# Shaping a nanobody against Arabidopsis At4g08455

The target is the BTB/POZ domain-containing protein At4g08455 from Arabidopsis thaliana.

Target sequence: MRCISCREEYLPRNAGTCKECYVEAGETEEELKREIDDLKAKVAFLRLSSSLDHGTSSTSRSFTDVVLIASEDNAGSPPIPAHKSVLVSRSPVFKAMLENEMEESLSGTIKISDVSYDALRTFVYYLYTAEACLDEQMACDLLVMSEKYQVKHLKSYCERFLVTKLSPDNSLMTYAFAHQHNAKHVLDAALSQIVENMDKLTKREEYMELVEKDPRLIVEIYEAYLSKQVNTAAGGTSTSKTS

Starting nanobody, numbered sequentially rather than by an antibody scheme: EVQLVESGGGLVQPGGSLRLSCAASGFTFSKYAMYWVRQAPGKGLEWVSEISSSGSYTKYPDSVKGRFTISRDNAKNTLYLQMNSLRPEDTAVYYCAAGSYKIRSWPTSEYFDYRGQGTLVTVSS

Structure prediction before any mutation:
């Protein structure tokens, strides 16, 4: 019997992996666990969470130099104090806005329309910590914001979350959302799931709604379906698209 | 920078007509479903009309169905609302909005990706 890892022959009683490759995999796993722990400690050291603790009098010296304000129509939304240096380091859009003496740089106020206070607060928190508490709505809101402000790390994070929530029930609408917002990873995952379930999905109410609302997306789905059918006999290929 | 600029509001008598326009820039207009929403004094936002990205699908609530007609010109990046047989209860600030597709398993959001500053329509004798 041959080891599936190193292809060395071993006794038939050992399932697919020789003892030496099994031990080596275990040693590699322990090495990776130690590296993960070390990286976690480095992240904890580098995390700027203490810079966000503005709620006590002892934290009034946070040295914030800019405020972000959610939506002109949300009267009474509290301003979110922040540091220009953090915004600039995380977003090319904030870098351009704040370094080129635009109105926002001079006034120290950044107004962001059509976003809830909670979404904006979560977005700013992510710029400091690389963490966000997501549900499906928040992931969509932050994905839109991450595209607008070119925060690629957050966009990828939101996309991975949305992919984990993908199901046949939401795949058509997830495809439409991802297409609209240039969310390539979510787009590809949703498209793949649609193509694999084509016969079931074409009978759903959501399909008929999409045909009525945006038939161009339906054409793209069918083109992908036809392309996959041609490629299935050749052993399947990645359909990653580039613009 | 994304901009949605509404125009065409004003004072009109009951039974009259107005045509609202919304000029869009800074995003791919033809990829977005477009909406008209309104806010009457002291009230919340009310959905008034929806049009698909291609213009082939429109939808209205019963309160305006048959009286209002949404249309779009994707070549000019412009959204329109023709309002006929206007009533005093149609008095509101009207907003043009661009929205995301609703994802079935996610909560319905009343926030749009983009919304204009609004135009006031007053229906009064």
């Amino acid at each position: 019997m041959r080891c599936i890892s190193c292809r060395e022959e071993y006794l038939p009683r050992n399932a697919g992996t020789c003892k030496e490759c099994y031990v080596e995999a275990g040693e590699t796993e322990e090495e990776l666990k130690r590296e993960i722990d070390d990286l976690k400690a480095k992240v904890a050291f580098l995390r700027l969470s203490s810079s966000l603790d503005h709620g006590t009098s002892s934290t009034s010296r946070s040295f914030t130099d800019v405020v972000l304000i959610a939506s002109e129509d949300n009267a009474g939304s509290p301003p979110i104090p922040a540091h220009k240096s953090v915004l600039v380091s995380r977003s090319p859009v904030f870098k351009a806005m704040l370094e080129n003496e635009m109105e926002e740089s001079l006034s120290g106020t950044i107004k962001i329309s059509d976003v809830s206070y909670d979404a904006l607060r979560t977005f700013v928190y992510y710029l400091y910590t690389a963490e966000a508490c997501l549900d499906e709505q928040m992931a969509c809101d932050l994905l839109v914001m991450s595209e607008k402000y070119q925060v690629k790390h957050l966009k990828s994070y939101c996309e991975r979350f949305l992919v984990t929530k993908l199901s046949p029930d939401n795949s058509l609408m997830t495809y439409a959302f991802a297409h609209q917002h240039n969310a390539k990873h979510v787009l590809d995952a949703a498209l793949s799931q649609i193509v694999e379930n084509m016969d079931k999905l074409t009978k759903r109410e959501e399909y008929m709604e999409l045909v009525e609302k945006d038939p161009r997306l339906i054409v793209e789905i069918y083109e992908a379906y036809l392309s996959k059918q041609v490629n299935t006999a050749a052993g399947g290929t990645s359909t990653s698209k580039t613009s | 920078e994304v901009q949605l600029v509404e125009s065409g509001g004003g004072l009109v008598q009951p039974g009259g007509s107005l045509r609202l326009s919304c000029a869009a820039s800074g995003f791919t207009f033809s990829k977005y479903a477009m909406y008209w929403v309104r806010q009457a004094p002291g009230k919340g936002l009310e959905w008034v009309s929806e049009i698909s990205s291609s213009g082939s699908y429109t939808k209205y609530p019963d309160s305006v169905k048959g009286r209002f007609t949404i249309s779009r010109d994707n070549a000019k990046n412009t959204l329109y609302l023709q309002m006929n047989s206007l009533r005093p209860e149609d008095t509101a600030v009207y907003y043009c909005a661009a929205g995301s597709y609703k994802i079935r398993s996610w909560p319905t959001s009343e926030y749009f990706d983009y919304r204009g500053q609004g135009t006031l329509v007053t229906v009064s004798s």

Every structure and every change in binding described here is computed, not measured.

## Variant 1

Say we mutate the binder's alanine 33 to tryptophan in CDR1, with isoleucine 103 to valine and serine 105 to glycine in CDR3. Gain, loss, or no real change in binding? A predicted loss, so the starting design remains the incumbent, our best so far. Neither molecule can be placed reliably on the target, which leaves no contacts to explain the result.

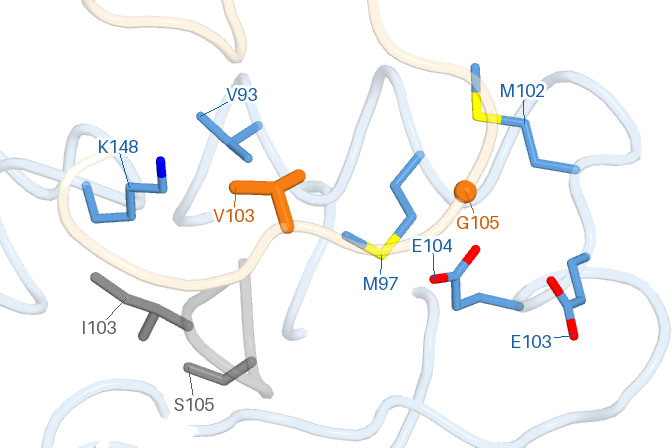
Isoleucine 103 to valine and serine 105 to glycine near target Met97, Met102 and Glu104, with the old binder laid onto the new pose (old side chains gray, new orange, target blue). Each close-up shows one of several predicted models, with close polar atoms joined by dashes; the text goes by what most predictions agree on, which may be fewer bonds.

## Variant 2

Is the version with arginine 104 to phenylalanine and glutamate 110 to glutamine, both in CDR3, a better binder than the incumbent? Yes, it is predicted to be far better, and both mutations carry forward.

A well-defined complex now appears. Phe104 lies against target Glu136, Cys140, Leu162 and Lys165, while Gln110 makes no lasting contact. An aromatic ring plausibly suits the cysteine, the leucine and the lysine's hydrocarbon stem better than a charged arginine does. The mutations arrive together, however, so neither can claim the gain alone.

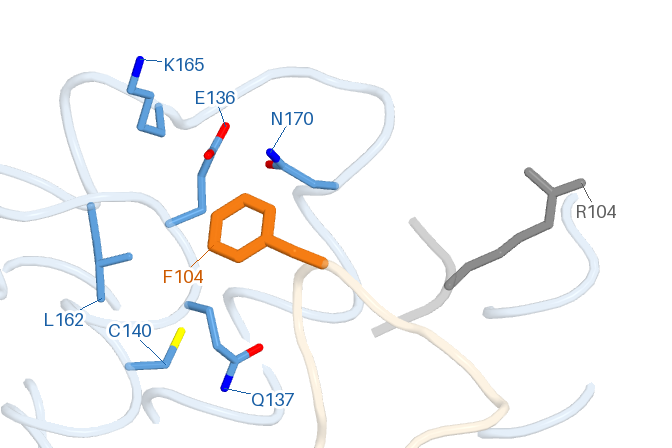
Arginine 104 to phenylalanine among target Glu136, Cys140, Leu162 and Lys165, with the old binder laid onto the new pose.

## Variant 3

Do isoleucine 103 to leucine and tryptophan 106 to methionine, both in CDR3, raise affinity? No, predicted affinity falls sharply, and the incumbent stays.

In the incumbent, Ile103 rests on target Cys140, Asn170, Thr174 and Phe177, and Trp106 on target Met173, Glu206 and Glu209. The variant has no dependable placement. Both replacements are hydrophobic, so shape may matter here, though we cannot tell which does the damage.

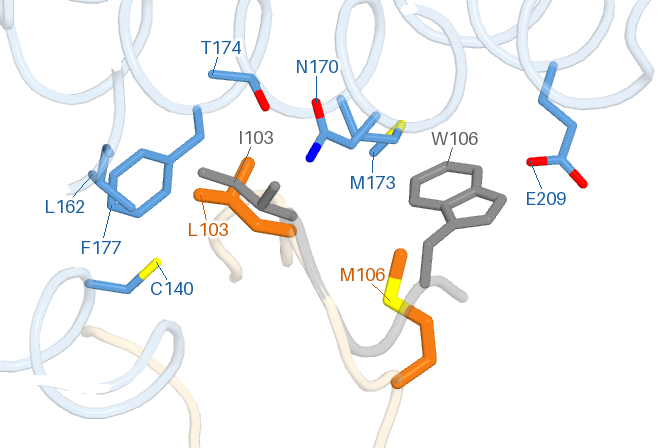
Isoleucine 103 to leucine and tryptophan 106 to methionine, with target Cys140, Met173, Phe177 and Glu209.

## Variant 4

Suppose we change serine 53 to glutamine in CDR2. Does binding rise, fall or hold? It is predicted to rise, making this the incumbent.

Ser53 already hydrogen-bonds to target Asp214. Gln53 keeps that bond and also packs against the aspartate, probably thanks to its longer side chain. Elsewhere, binder Ser100 gains a hydrogen bond to target Gln180.

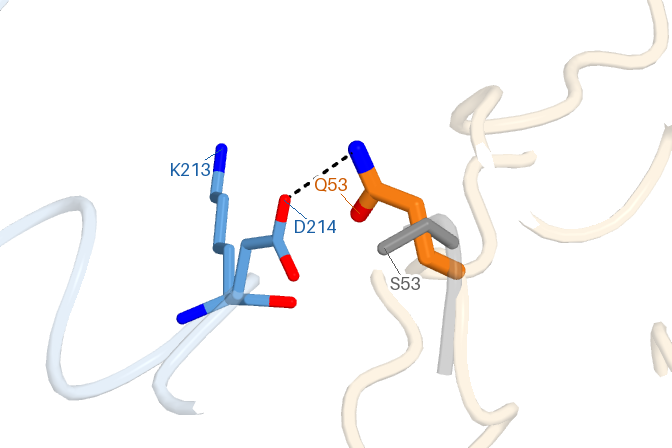
Serine 53 to glutamine beside target Lys213 and Asp214.

## Variant 5

Help me check this one: does glutamine 53 to asparagine make a better binder? No, a poorer one by prediction, so Gln53 stays.

Asparagine offers the same amide on a stem one carbon shorter. Like serine, it bonds to target Asp214 without packing against it, which suggests that reach matters. Among other shifts, binder Ser100 loses its hydrogen bonds to target Gln180 and His181.

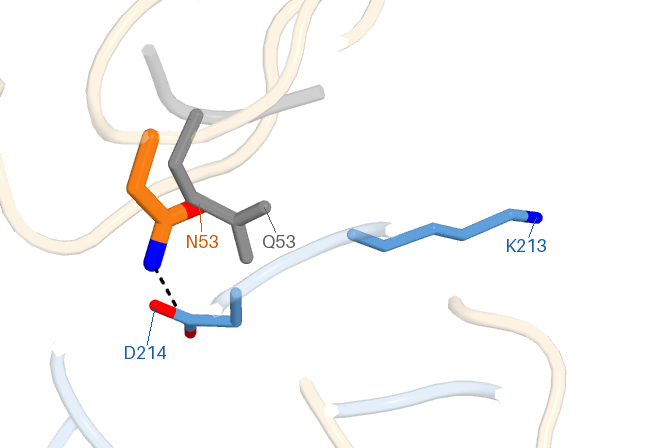
Glutamine 53 to asparagine beside target Lys213 and Asp214.

## Variant 6

Is there affinity to gain in CDR3 from lysine 102 to arginine, isoleucine 103 to proline and serine 105 to proline? No, computed affinity is about the same, and the incumbent stands.

Lys102 only grazes target Met173, whereas Arg102 lies against Cys140 and Phe177 and forms a salt bridge with Asp141. Pro103 keeps the isoleucine's target partners except Asn170, and position 105 has no stable partner either way. Meanwhile binder Ser100 loses its bonds to target Gln180 and His181, and binder Trp106 leaves target Met173, so gains and losses may cancel.

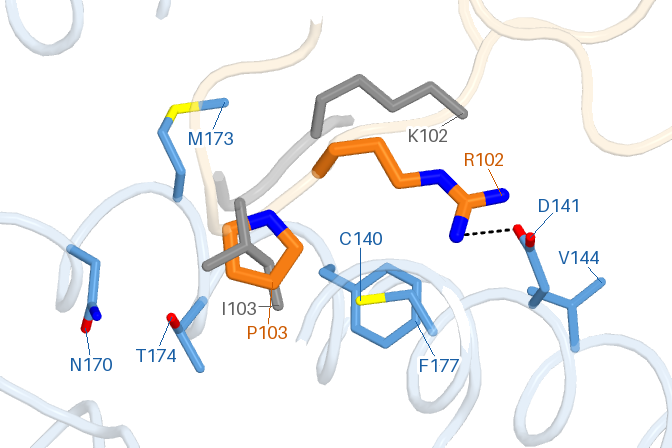
Lysine 102 to arginine and isoleucine 103 to proline, with target Cys140, Asp141, Thr174 and Phe177.

## Variant 7

Say we introduce just isoleucine 103 to proline and serine 105 to proline. Gain, loss, or neither? No real change is predicted, so we keep the incumbent.

Pro103 again covers target Cys140, Thr174 and Phe177, its compact nonpolar ring apparently standing in for isoleucine, while Pro105 finds no partner. Binder Trp106 trades its packing on the target for a hydrogen bond to Gln137.

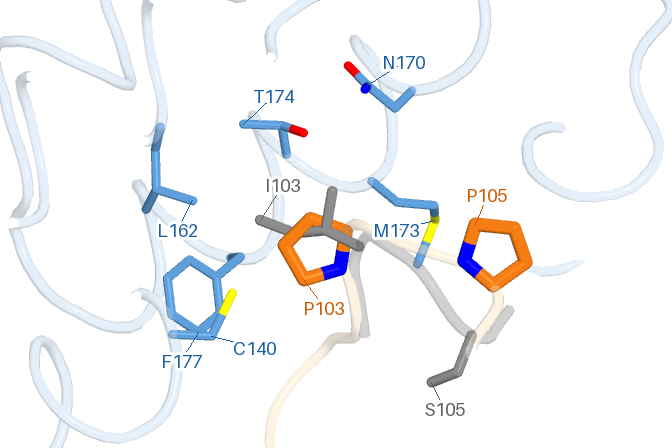
Isoleucine 103 to proline and serine 105 to proline, with target Cys140, Asn170, Thr174 and Phe177.

## Variant 8

Does lysine 102 to arginine, by itself, give a better binder than the incumbent? No, the two are predicted to be on par, and the mutation is set aside.

With Ile103 next door, Arg102 merely brushes target Gln137, Asp141 and Met173, forming no salt bridge. Binder Tyr111 gains hydrogen bonds to the target backbone at Asp114 and Val115, but binder Ser100 loses its bonds and Tyr101 slips off target Leu217.

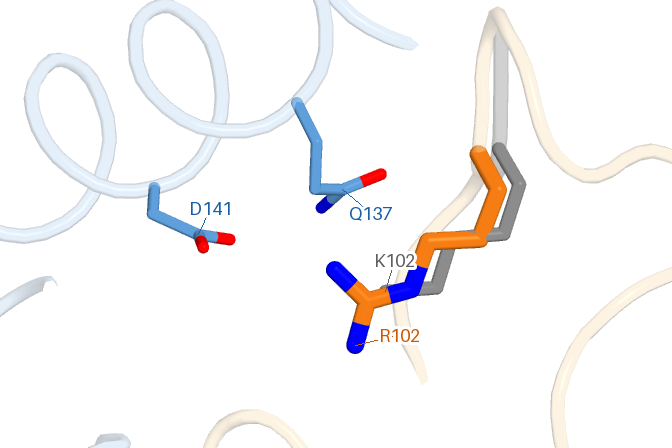
Lysine 102 to arginine near target Gln137 and Asp141.

## Variant 9

Is lysine 102 to arginine with isoleucine 103 to proline a gain-of-affinity pair? Yes, predicted affinity improves slightly, and this becomes the incumbent.

Arg102 bridges to target Asp141 and lies against Cys140 and Phe177, while Pro103 covers target Cys140, Met173, Thr174 and Phe177. Binder Ser100 again gives up its bonds. The salt bridge has appeared only alongside Pro103, so the proline may orient the arginine. Any benefit is modest: variant 6 has the same pair plus Pro105 and only draws level.

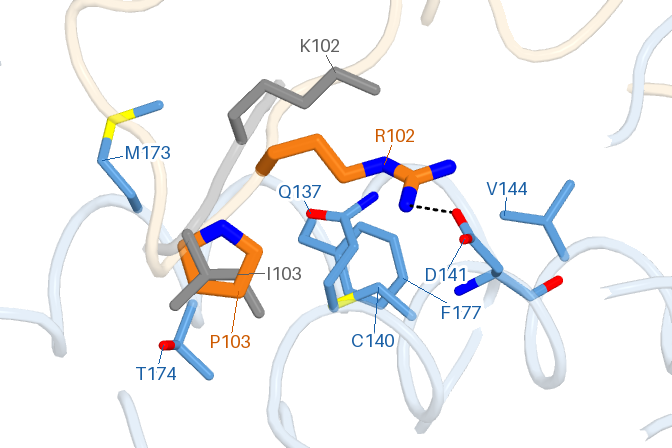
Lysine 102 to arginine and isoleucine 103 to proline, with target Cys140, Asp141, Met173 and Phe177.

## Variant 10

Suppose we engineer serine 109 to lysine into CDR3. Stronger, weaker, or much the same? Modelled binding is much the same, and Ser109 stays. Neither residue holds a contact with the target, so the added charge seems to have nothing to work on.

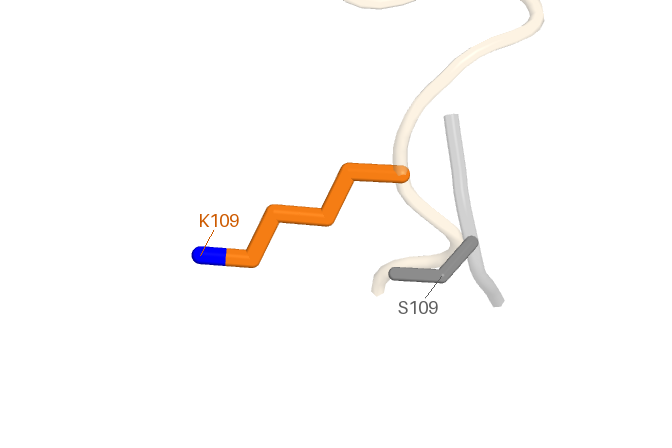
Serine 109 to lysine, with no target residue close enough to draw.

## Variant 11

Would you expect a better binder from glycine 26 to arginine in CDR1, serine 54 to aspartate in CDR2 and serine 105 to proline in CDR3? The prediction is a poorer one, and the incumbent remains.

Position 26 has no stable partner before or after, Asp54 only skims target Lys213 and Pro215, and Pro105 drops the serine's faint touch on target Gln137. Elsewhere, binder Lys31 and Pro103 lose packing on target His179 and Met173 respectively, while binder Ser100 recovers its bonds. These mixed shifts identify no single cause.

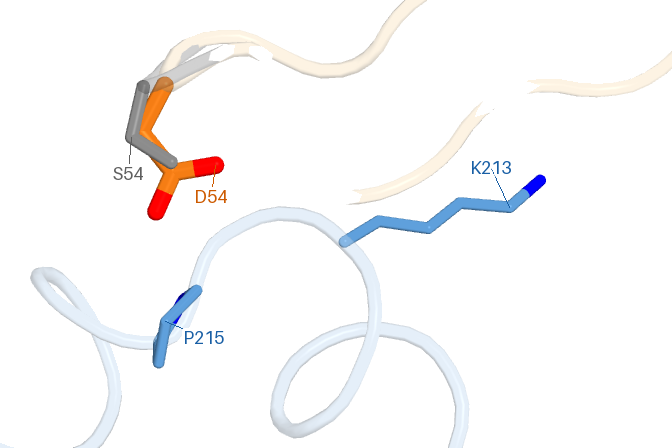
Serine 54 to aspartate near target Lys213 and Pro215.

## Variant 12

Is serine 54 to aspartate alone a gain-of-affinity mutation? No, predicted affinity is essentially unchanged, and so is the incumbent.

Where serine had no firm contact, aspartate just reaches target Pro215, which offers its charge no partner. The previous loss therefore probably involves the other mutations, or the combination.

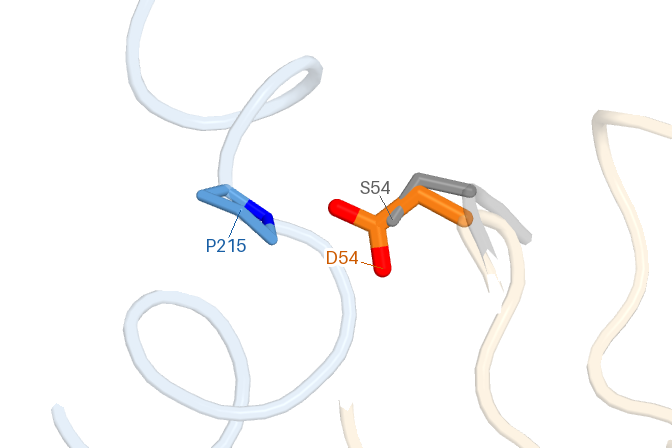
Serine 54 to aspartate near target Pro215.

## Variant 13

Say we mutate aspartate 113 to asparagine in CDR3. Gain, loss, or no real change? No real change in predicted binding, so Asp113 is retained.

The aspartate packs against target Val144 and His181 and hydrogen-bonds to the histidine. Asparagine loses the packing but keeps the bond, suggesting that a negative charge is not essential here.

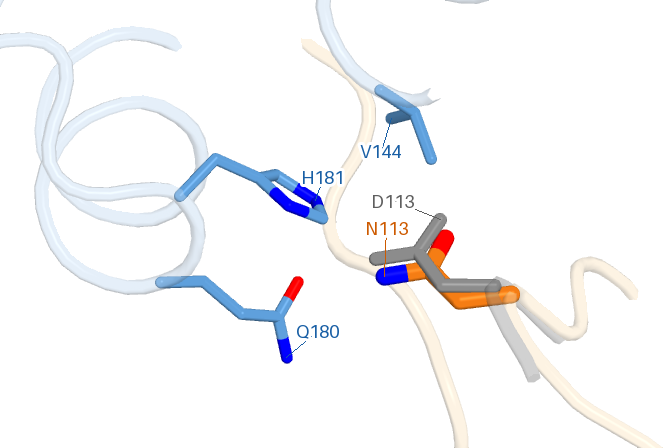
Aspartate 113 to asparagine, with target Val144, Gln180 and His181.

## Variant 14

Is the version with glycine 26 to arginine, serine 54 to aspartate and tryptophan 106 to serine a better binder than the incumbent? Yes, slightly better by prediction, and all three mutations carry forward.

Trp106 had rested on target Met173, Glu205 and Glu206 and hydrogen-bonded to Glu209. Ser106 does none of this, and neither Arg26 nor Asp54 holds a contact. Binder Tyr114 replaces Val2 against target Lys148. The contacts do not explain the gain, though the tryptophan is evidently dispensable in this setting.

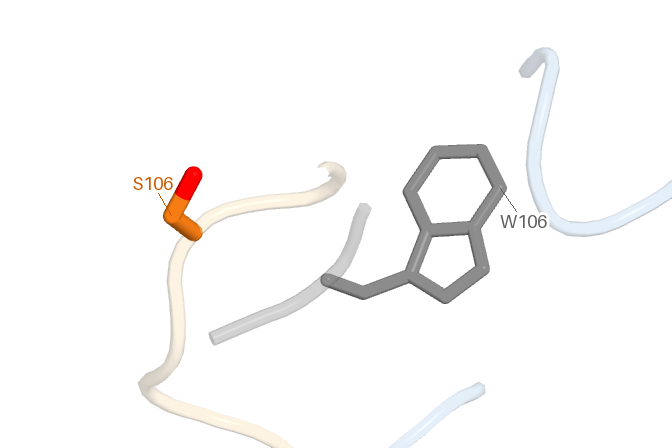
Tryptophan 106 to serine, with the old binder laid onto the new pose and no target residue close enough to draw.

## Variant 15

Do tyrosine 101 to tryptophan, tyrosine 111 to serine and tyrosine 114 to arginine, all in CDR3, increase affinity? No, they greatly reduce predicted affinity, and none is kept.

Tyr101 nestles among target Met173, Ala176, Phe177, Gln180, Leu210, Asp214 and Leu217, hydrogen-bonding to Asp214. Tryptophan, bulkier and lacking the hydroxyl, loses Phe177, Asp214 and Leu217 and meets Glu209 and Lys213 instead. Binder Gln53 also loses its bond to Asp214.

Ser111 gives up a light touch on target Gln137, and Arg114 exchanges packing on target Lys148 for a backbone hydrogen bond to target Asp114. A poor fit at 101 is a reasonable suspect, but no variant isolates it.

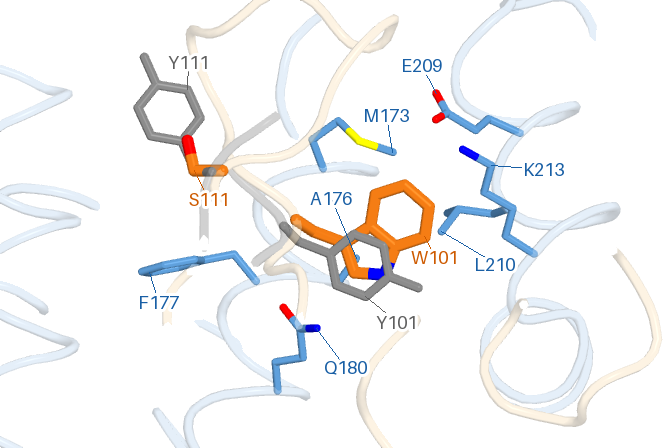
Tyrosine 101 to tryptophan and tyrosine 111 to serine, with target Met173, Phe177, Gln180 and Leu210.

## Variant 16

Suppose CDR3 receives serine 105 to proline, proline 107 to glycine and serine 109 to lysine. Does binding rise, fall or hold? It is predicted to hold, and the incumbent stays.

None of these positions engages the target steadily before or after, which may explain the tolerance, although binder Pro103 does lose its packing on target Met173.

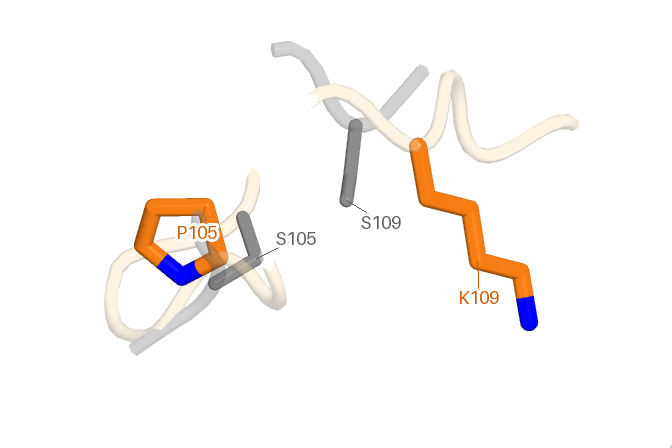
Serine 105 to proline and serine 109 to lysine, with no target residue close enough to draw.

## What this target wants

The best design overall is variant 14, predicted to bind far better than the start, with a confidently modelled interface.

Final sequence: EVQLVESGGGLVQPGGSLRLSCAASRFTFSKYAMYWVRQAPGKGLEWVSEISQDGSYTKYPDSVKGRFTISRDNAKNTLYLQMNSLRPEDTAVYYCAAGSYRPFSSPTSQYFDYRGQGTLVTVSS

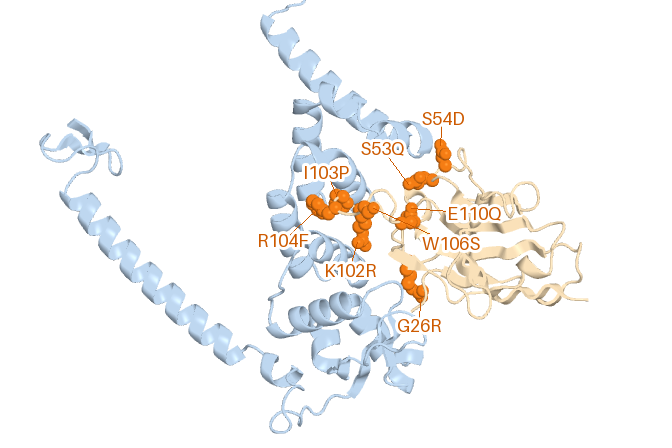
The whole final complex, with the target pale blue, the binder pale orange and side chains that differ from the start as orange spheres.

The predictions favor an interface carried by binder positions 101 to 104, lying against the target's helices. At 101 they favor tyrosine, whose ring meets target Met173, Phe177 and Leu210 while its hydroxyl can reach Asp214. At 102 and 103 they slightly prefer arginine paired with proline, giving a salt bridge to target Asp141 and compact packing on Cys140 and Phe177. At 104 they point to phenylalanine against target Leu162 and Lys165, though it arrived together with Gln110.

Around this core, they favor glutamine at 53, long enough to both bond with and pack against target Asp214. Position 113 accepts aspartate or asparagine as a hydrogen-bond partner for target His181. Supporting contacts, untested by mutation, join binder Lys31 and Tyr32 to target Gln180, and binder Glu50 and Tyr57 to target Lys213.

The predictions argue against shortening Gln53, combining Leu103 with Met106, replacing tyrosines 101, 111 and 114 together as tried here, or adding Arg26, Asp54 and Pro105 as a set. They offer little reward for mutating 105, 107 or 109, which have no lasting hold on the target.